# Swapping side chains on a minibinder for RidA

A lone tyrosine sits among prolines, arginines and glutamates at this site on RidA, an Actinomycetota enamine deaminase of the YjgF/YER057c/UK114 family. All structures and binding outcomes here came from computational prediction, not measurement.

Target sequence: MMEPEPRPLPPEELPPNPMLPTPHTLINPPELGPPVGFSHAVVTAPGTLVHLAGQIGSGADGRVAAAGLTDQFDLALANVVTAVRAAGAAPEHLVSLTVYTTDVPGYRVAAGELGRVYRRHLGRHYPAMALFGVTDLYDPEALVELVGLAVIPD

Starting binder, 89 residues: GKEEEEKERLILEDVLWVLDQVLEWIQQNAERIKEMVGSPEGIEKFLDGVVAFATKLINYILVGASPKVVKRAFELVAEYRQKYLKVLQ

This is the structural model for those sequences.
């Protein structure tokens, strides 16, 4: 029903603004089955499109900064949040987030950990999402790449 | 020590996270679901499918969990099925 209370942010991170409710409408018809960790559709408020490049678990030097899937997912989500904020948006403005991974079996087994990681970055905001397995990602050390779209409301 | 107890708590929190999302979705769509399934028998069949879906996800969360944690997880599944049923009645 309810998420735990938000954790306090470390002093050197972004301002301690709680994630706001999305201005967009999340649509989850019963005909499509229960949406766990995503929404089936998102209807956007009128606004400005923000197209995000794919984000991997890299640091500022561009190198993949973790060995494992969960830690790379954590960094990739942090990078999505960084990019969306640099564009003048906020994480609640995300309307689409697609997950590409080279390790679908690992993704399934890590479901609990990945869900907790997701909630640290995006809370209970579930954009339209898909997960795809791919043979390779451009960076051979990358296990996951996230592609997002946001809409900043007018 | 406390690491095992914390891991067990996190696993059960993850199970609850799945079950709560399903509950919220049922609550938001209760009238549409009742219309779609058309009967008390239809409600039971719908919930069997929903619980089967949730169980598939929960089984991934439970990989490596102790028998006691697995038992508690499926007690929660049964409790939540009753919550889902109550919303749809």
């Amino acid at each position: 029903m309810m998420e735990p209370e938000p954790r306090p942010l470390p002093p050197e991170e972004l301002p301690p603004n709680p994630m706001l409710p999305t201005p967009h409408t999340l649509i989850n018809p019963p005909e499509l089955g229960p949406p766990v960790g995503f929404s089936h559709a998102v209807v956007t408020a009128p606004g400005t499109l923000v197209h995000l490049a794919g984000q991997i678990g890299s640091g500022a030097d561009g190198r993949v900064a973790a060995a494992g899937l969960t830690d790379q997912f954590d960094l990739a989500l942090a990078n999505v949040v960084t990019a969306v904020r640099a564009a003048g948006a906020a994480p609640e403005h995300l309307v689409s987030l697609t997950v590409y991974t080279t390790d679908v079996p690992g993704y399934r087994v890590a479901a609990g950990e990945l869900g907790r990681v997701y909630r640290r970055h995006l809370g209970r905001h579930y954009p339209a999402m898909a997960l795809f397995g791919v043979t390779d990602l451009y960076d051979p050390e990358a296990l996951v790449e996230l592609v997002g779209l946001a809409v900043i409301p007018d | 020590g406390k690491e095992e107890e914390e891991k067990e708590r996190l696993i059960l929190e993850d199970v609850l996270w799945v079950l709560d999302q399903v509950l919220e979705w049922i609550q938001q769509n209760a009238e549409r679901i009742k219309e779609m399934v058309g009967s008390p028998e239809g409600i039971e069949k719908f919930l069997d499918g929903v619980v089967a879906f949730a169980t598939k996800l929960i089984n991934y969360i439970l990989v490596g969990a102790s028998p006691k944690v697995v038992k508690r997880a499926f007690e929660l599944v049964a409790e939540y099925r009753q919550k889902y049923l109550k919303v749809l009645q």

The binder's first helix supplied most of the initial interface. Its Asp14 formed salt bridges with target Arg116 and Arg119, its Trp17 hydrogen-bonded to that tyrosine, Tyr126, and its Trp25 lay along the target's proline-rich loop, from Asn28 to Pro35. Each variant was made from the incumbent, the best design up to that point, and compared with it.

## W17M/W25L

As a result of W17M/W25L, much predicted affinity was lost, and the starting design stayed. Both tryptophans had offered broad packing surfaces and hydrogen bonds, Trp17 to target Tyr126 and Trp25 to the backbone of target Asn28. Methionine and leucine side chains cannot replace those bonds. No reliable pose emerged, and neither swap could be blamed alone.

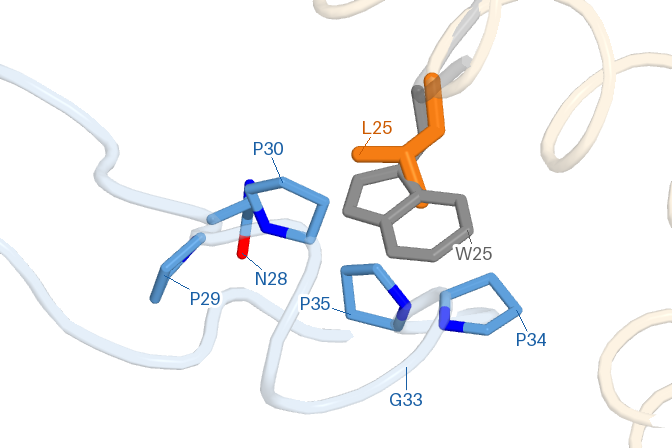
W25L beside target Asn28, Pro30 and Pro34, with the old side chain gray, the new one orange and the target's residues blue. In every panel, a dashed line is a polar contact in that particular model; the text follows the consensus of the predictions, so the two can differ.

## L57F

L57F on the binder left predicted binding flat, and was not kept. Both side chains packed from the second helix onto target Val36, while binder Val22 picked up target Pro34. The larger hydrophobe apparently fitted without adding much.

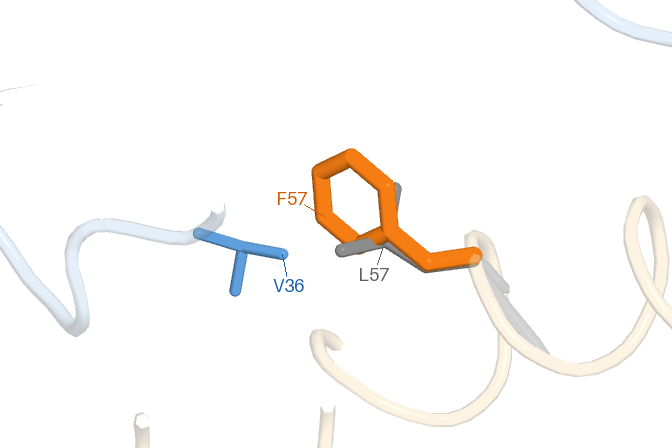
L57F beside target Val36, with the old binder laid onto the new pose.

## R32Q/F53T

Following R32Q/F53T, the target was predicted to be bound about as well as before, so the incumbent stood. Gln32 still packed on target Pro30 but gave up the arginine's salt bridge to Glu31. Thr53 touched target Pro34, as phenylalanine had. Either both swaps mattered little or their effects cancelled.

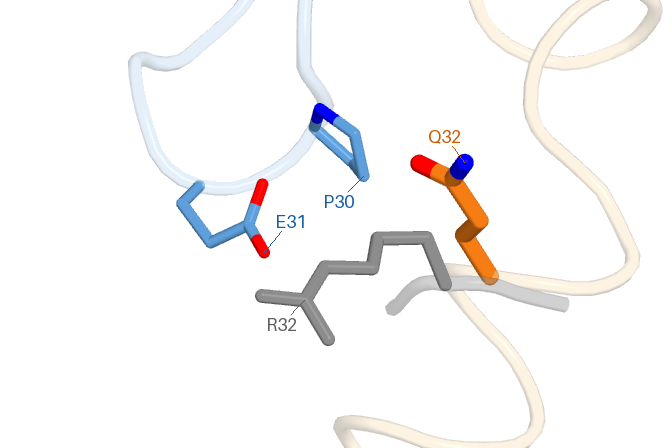
R32Q beside target Pro30 and Glu31.

## F53Q

With F53Q, the binder ranked higher in predicted binding and became the incumbent. Gln53 retained the packing on target Pro34, and binder Val50 joined it, while Gln21 lost its contacts with target Gly37 and Tyr126. A flexible, polar side chain may have let the loop settle closer, although the contacts gave no clear explanation.

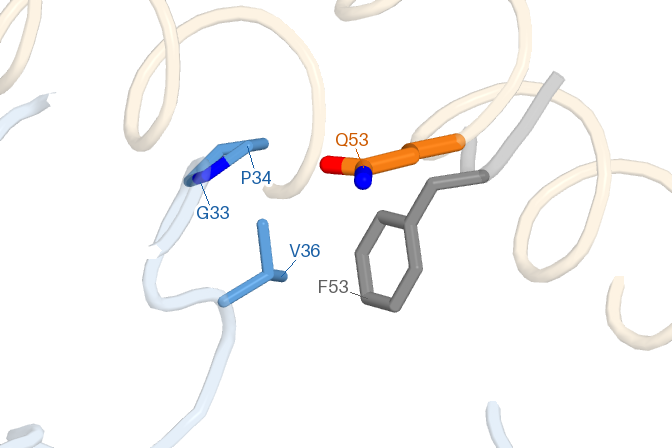
F53Q beside target Gly33, Pro34 and Val36.

## L10F/Y60G

It would seem that L10F/Y60G left predicted affinity far lower, and the pair was dropped. Phe10 packed on target Arg116 just as leucine had, but Gly60 scarcely reached target Arg108 and Val109, where the tyrosine had rested. Removing that ring was the likelier cause, especially as glycine also tends to destabilize helices.

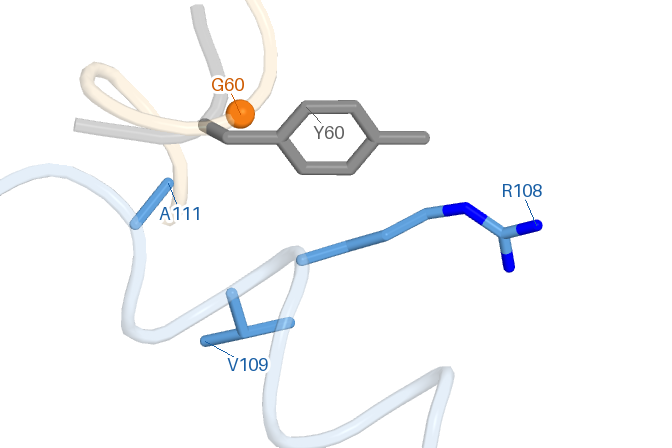
Y60G beside target Arg108, Val109 and Ala111.

## L10V

As a result of L10V, predicted affinity was neither gained nor lost, and Leu10 stayed. The shorter valine still lay against target Arg116, suggesting that this contact did not need leucine's full reach.

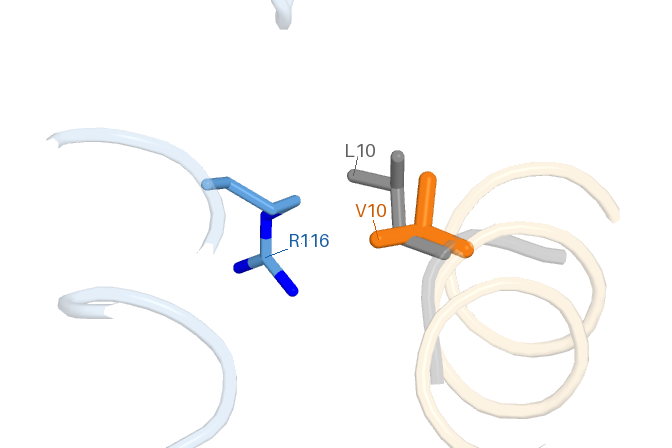
L10V beside target Arg116.

## V22W/F46W

V22W/F46W on the binder sent predicted binding far down, and was discarded. Val22 had only grazed target Pro34 and Val36; Trp22 packed on both and hydrogen-bonded to the Pro35 backbone. Position 46 lost its faint touch on target Pro30. Meanwhile binder Trp17 left target Val36 and binder Val50 left Pro34, so the added bulk may have displaced useful packing.

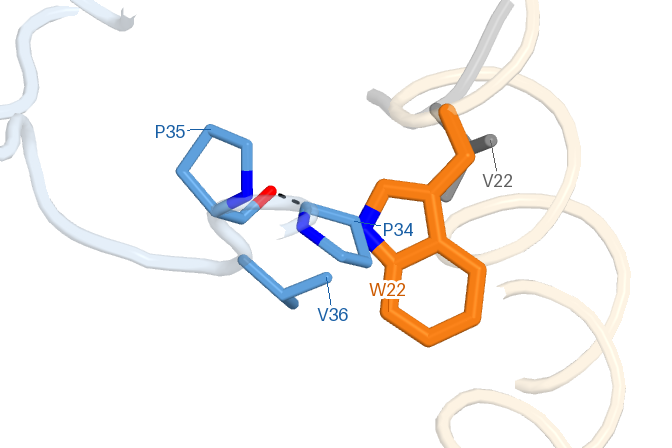
V22W beside target Pro34, Pro35 and Val36.

## R32K/Y60I

Following R32K/Y60I, the target was expected to be bound far worse, and the incumbent held. Lys32 kept the charge and the packing on target Pro30, but not the bridge to Glu31. Ile60 still met target Arg108 and Val109. Since the bridge had vanished earlier without net cost, suspicion fell on position 60, where a flat ring may suit arginine better than a branched chain.

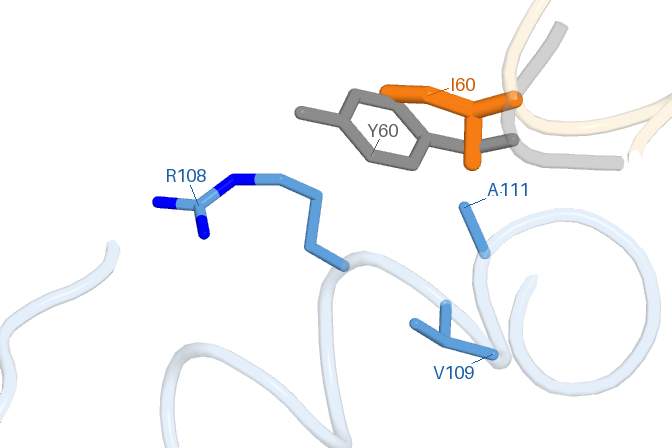
Y60I beside target Arg108, Val109 and Ala111.

## N29F/L57G

With N29F/L57G, the binder ranked far below the incumbent in predicted binding, and was set aside. Phe29 kept the packing on target Pro30 but could not reproduce asparagine's hydrogen bond to the Asn28 backbone. Gly57 abandoned target Val36, and binder Gln53 slipped off Pro34. Either swap could have loosened the hold on the loop.

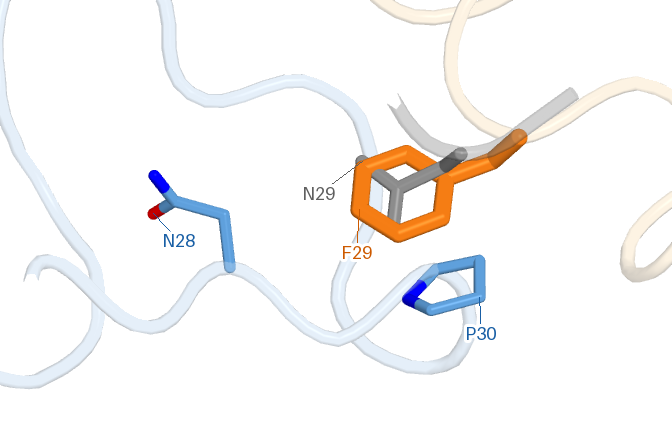
N29F beside target Asn28 and Pro30.

## Q21L/V22W

It would seem that Q21L/V22W left modelled affinity much lower, so neither swap was retained. Gln21 had brushed target Val36, whereas Leu21 packed on Tyr126. Trp22 again gripped target Pro34 through Val36, while binder Trp17 and Val18 both lost Val36, and Trp17 shifted from Tyr126 toward Arg124. This repeated disruption pointed to crowding at position 22.

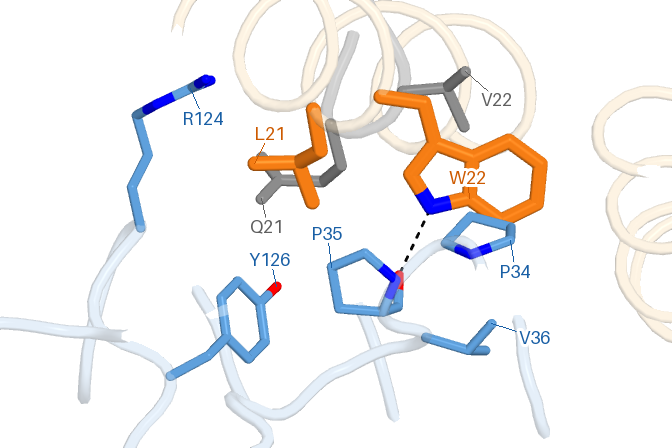
Q21L/V22W beside target Pro34, Pro35, Val36, Arg124 and Tyr126.

## Q21M/F46L

As a result of Q21M/F46L, predicted affinity fell, leaving the incumbent in place. Met21 packed on target Val36 and Tyr126, improving on glutamine's marginal contact, while Leu46 lost touch with target Pro30. However, binder Trp25 lost its hydrogen bond, and Gln53 and Leu57 came off the loop. Those losses plausibly outweighed the local gain.

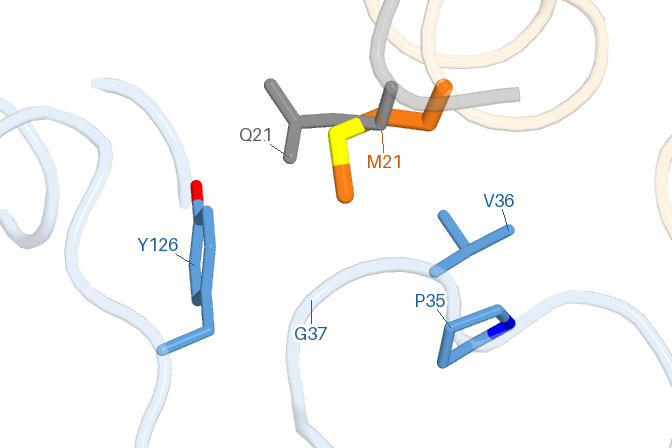
Q21M beside target Pro35, Val36, Gly37 and Tyr126.

## L10N

L10N on the binder kept predicted binding level, and was not adopted. Asparagine packed on target Arg116 as leucine had, and elsewhere binder Glu24 regained a salt bridge it had made in the starting design, with target Arg124. Position 10 apparently did not require a hydrophobe.

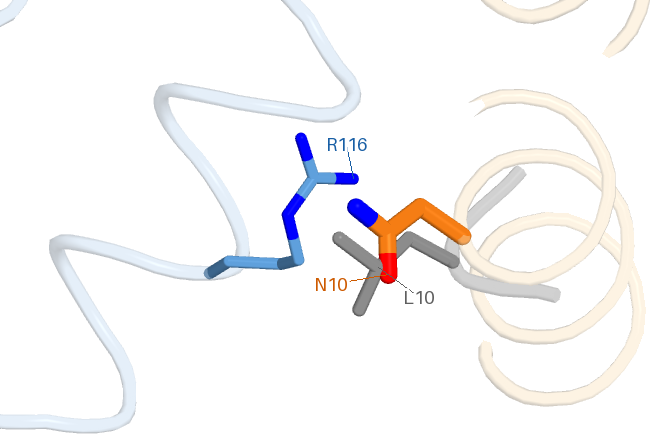
L10N beside target Arg116.

## E24K

Following E24K, the target was predicted to be bound worse, so Glu24 remained. The glutamate had made only slight contact with target Arg124, but lysine put a positive charge close to it. Repulsion was the likely cost: even a marginal position can be sensitive to charge.

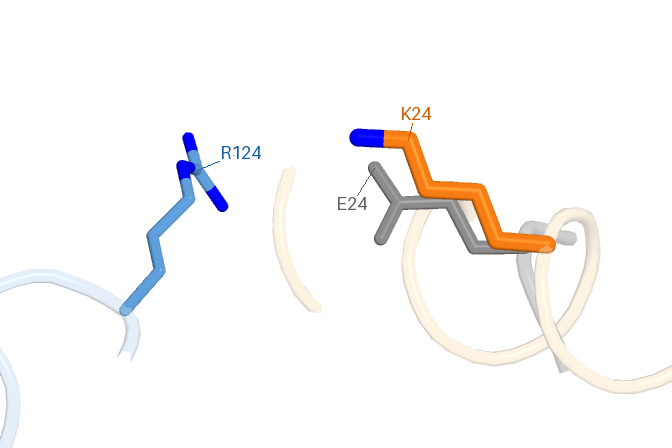
E24K beside target Arg124.

## W17E/Q21T

With W17E/Q21T, the binder rose above the incumbent in predicted binding and replaced it. Trp17 had packed on target Val36, Arg119 and Tyr126. Glu17 kept Arg119 and formed salt bridges with target Arg7 and Arg124, while Thr21 settled on Val36, which glutamine had only brushed. The swaps seemed complementary, an acid serving the arginines and a compact side chain covering the valine, though neither was tested alone.

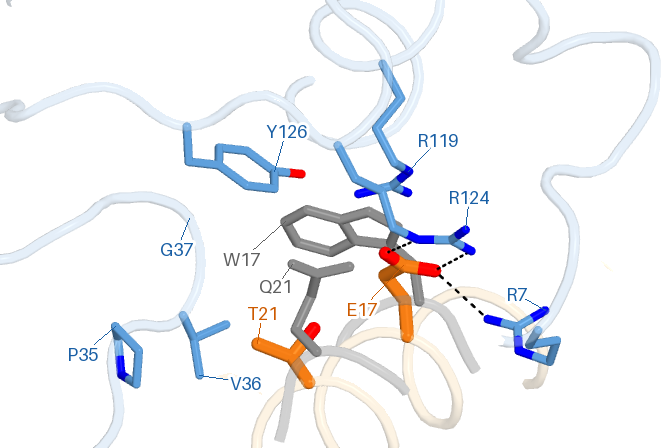
W17E/Q21T beside target Arg7, Val36, Arg119, Arg124 and Tyr126.

## V63T/A65S

It would seem that V63T/A65S left predicted affinity higher, and this variant became the incumbent. Both positions lay in a binder loop. Thr63 touched target Val109 less than valine had, and position 65 had no stable target contact before or after. Hydroxyl groups may suit an exposed loop, but the contacts did not explain the gain.

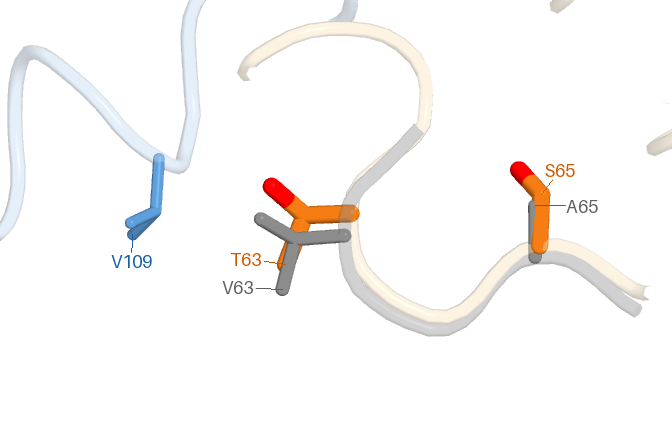
V63T/A65S with target Val109.

## E13D/I61A

As a result of E13D/I61A, predicted affinity declined, and the pair was rejected. Binder position 13 remained at the fringe of target Arg7. Ala61 lost isoleucine's light contact with target Ala111 and Gly112, and neighboring binder Tyr60 lost target Val109. Ile61 may have helped position that tyrosine.

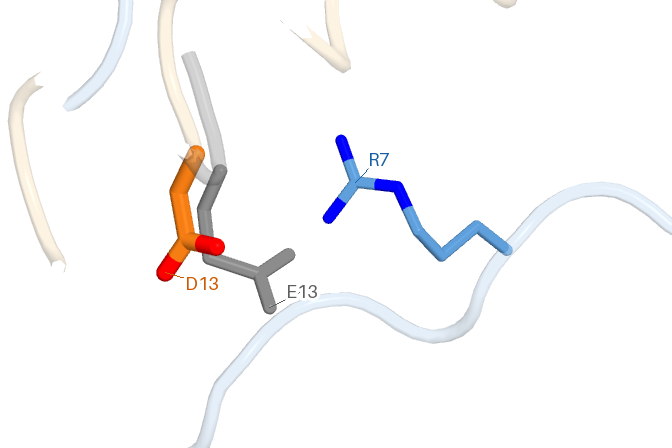
E13D beside target Arg7.

## The final design

The best design overall carried W17E/Q21T/F53Q/V63T/A65S. It ranked far above the start in predicted binding, with a confidently modelled interface.

Final binder: GKEEEEKERLILEDVLEVLDTVLEWIQQNAERIKEMVGSPEGIEKFLDGVVAQATKLINYILTGSSPKVVKRAFELVAEYRQKYLKVLQ

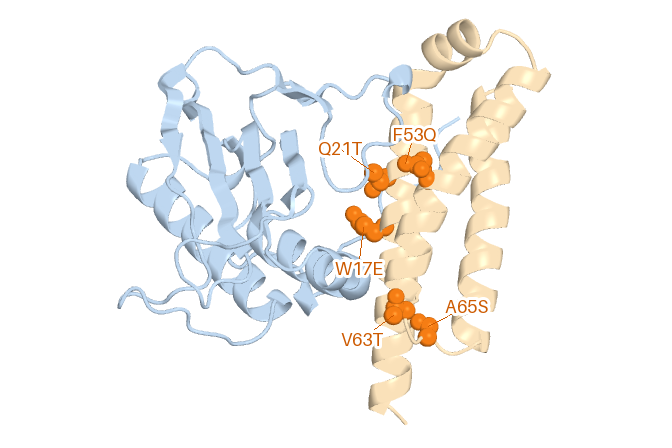
The final complex, with the target pale blue, the binder pale orange and side chains that differ from the start as orange spheres.

## What this target wants

The predictions favored acids facing the target's arginines. In the final model, binder Asp14 paired with Arg116 and Arg119, Glu17 with Arg124, and Asp20 with Arg7.

Along the proline-rich loop, they favored close packing secured by hydrogen bonds. Binder Trp25 and Asn29 bonded to the target's Asn28 backbone, and binder Arg32, Ile33 and Met36 covered Pro30. Binder Val50 and Gln53 met target Pro34, with glutamine preferred to phenylalanine, while binder Val18, Thr21 and Leu57 surrounded target Val36. Binder Tyr60 rested on target Arg108 and Val109 and seemed worth keeping aromatic, whereas position 10 accepted smaller or polar side chains.

The predictions disfavored a positive charge at binder position 24. They also disfavored variants with tryptophan at 22, glycine at 57 or 60, or Phe46 replaced, although those swaps always came in pairs. Extra contacts at one position were a poor guide when neighboring residues lost theirs.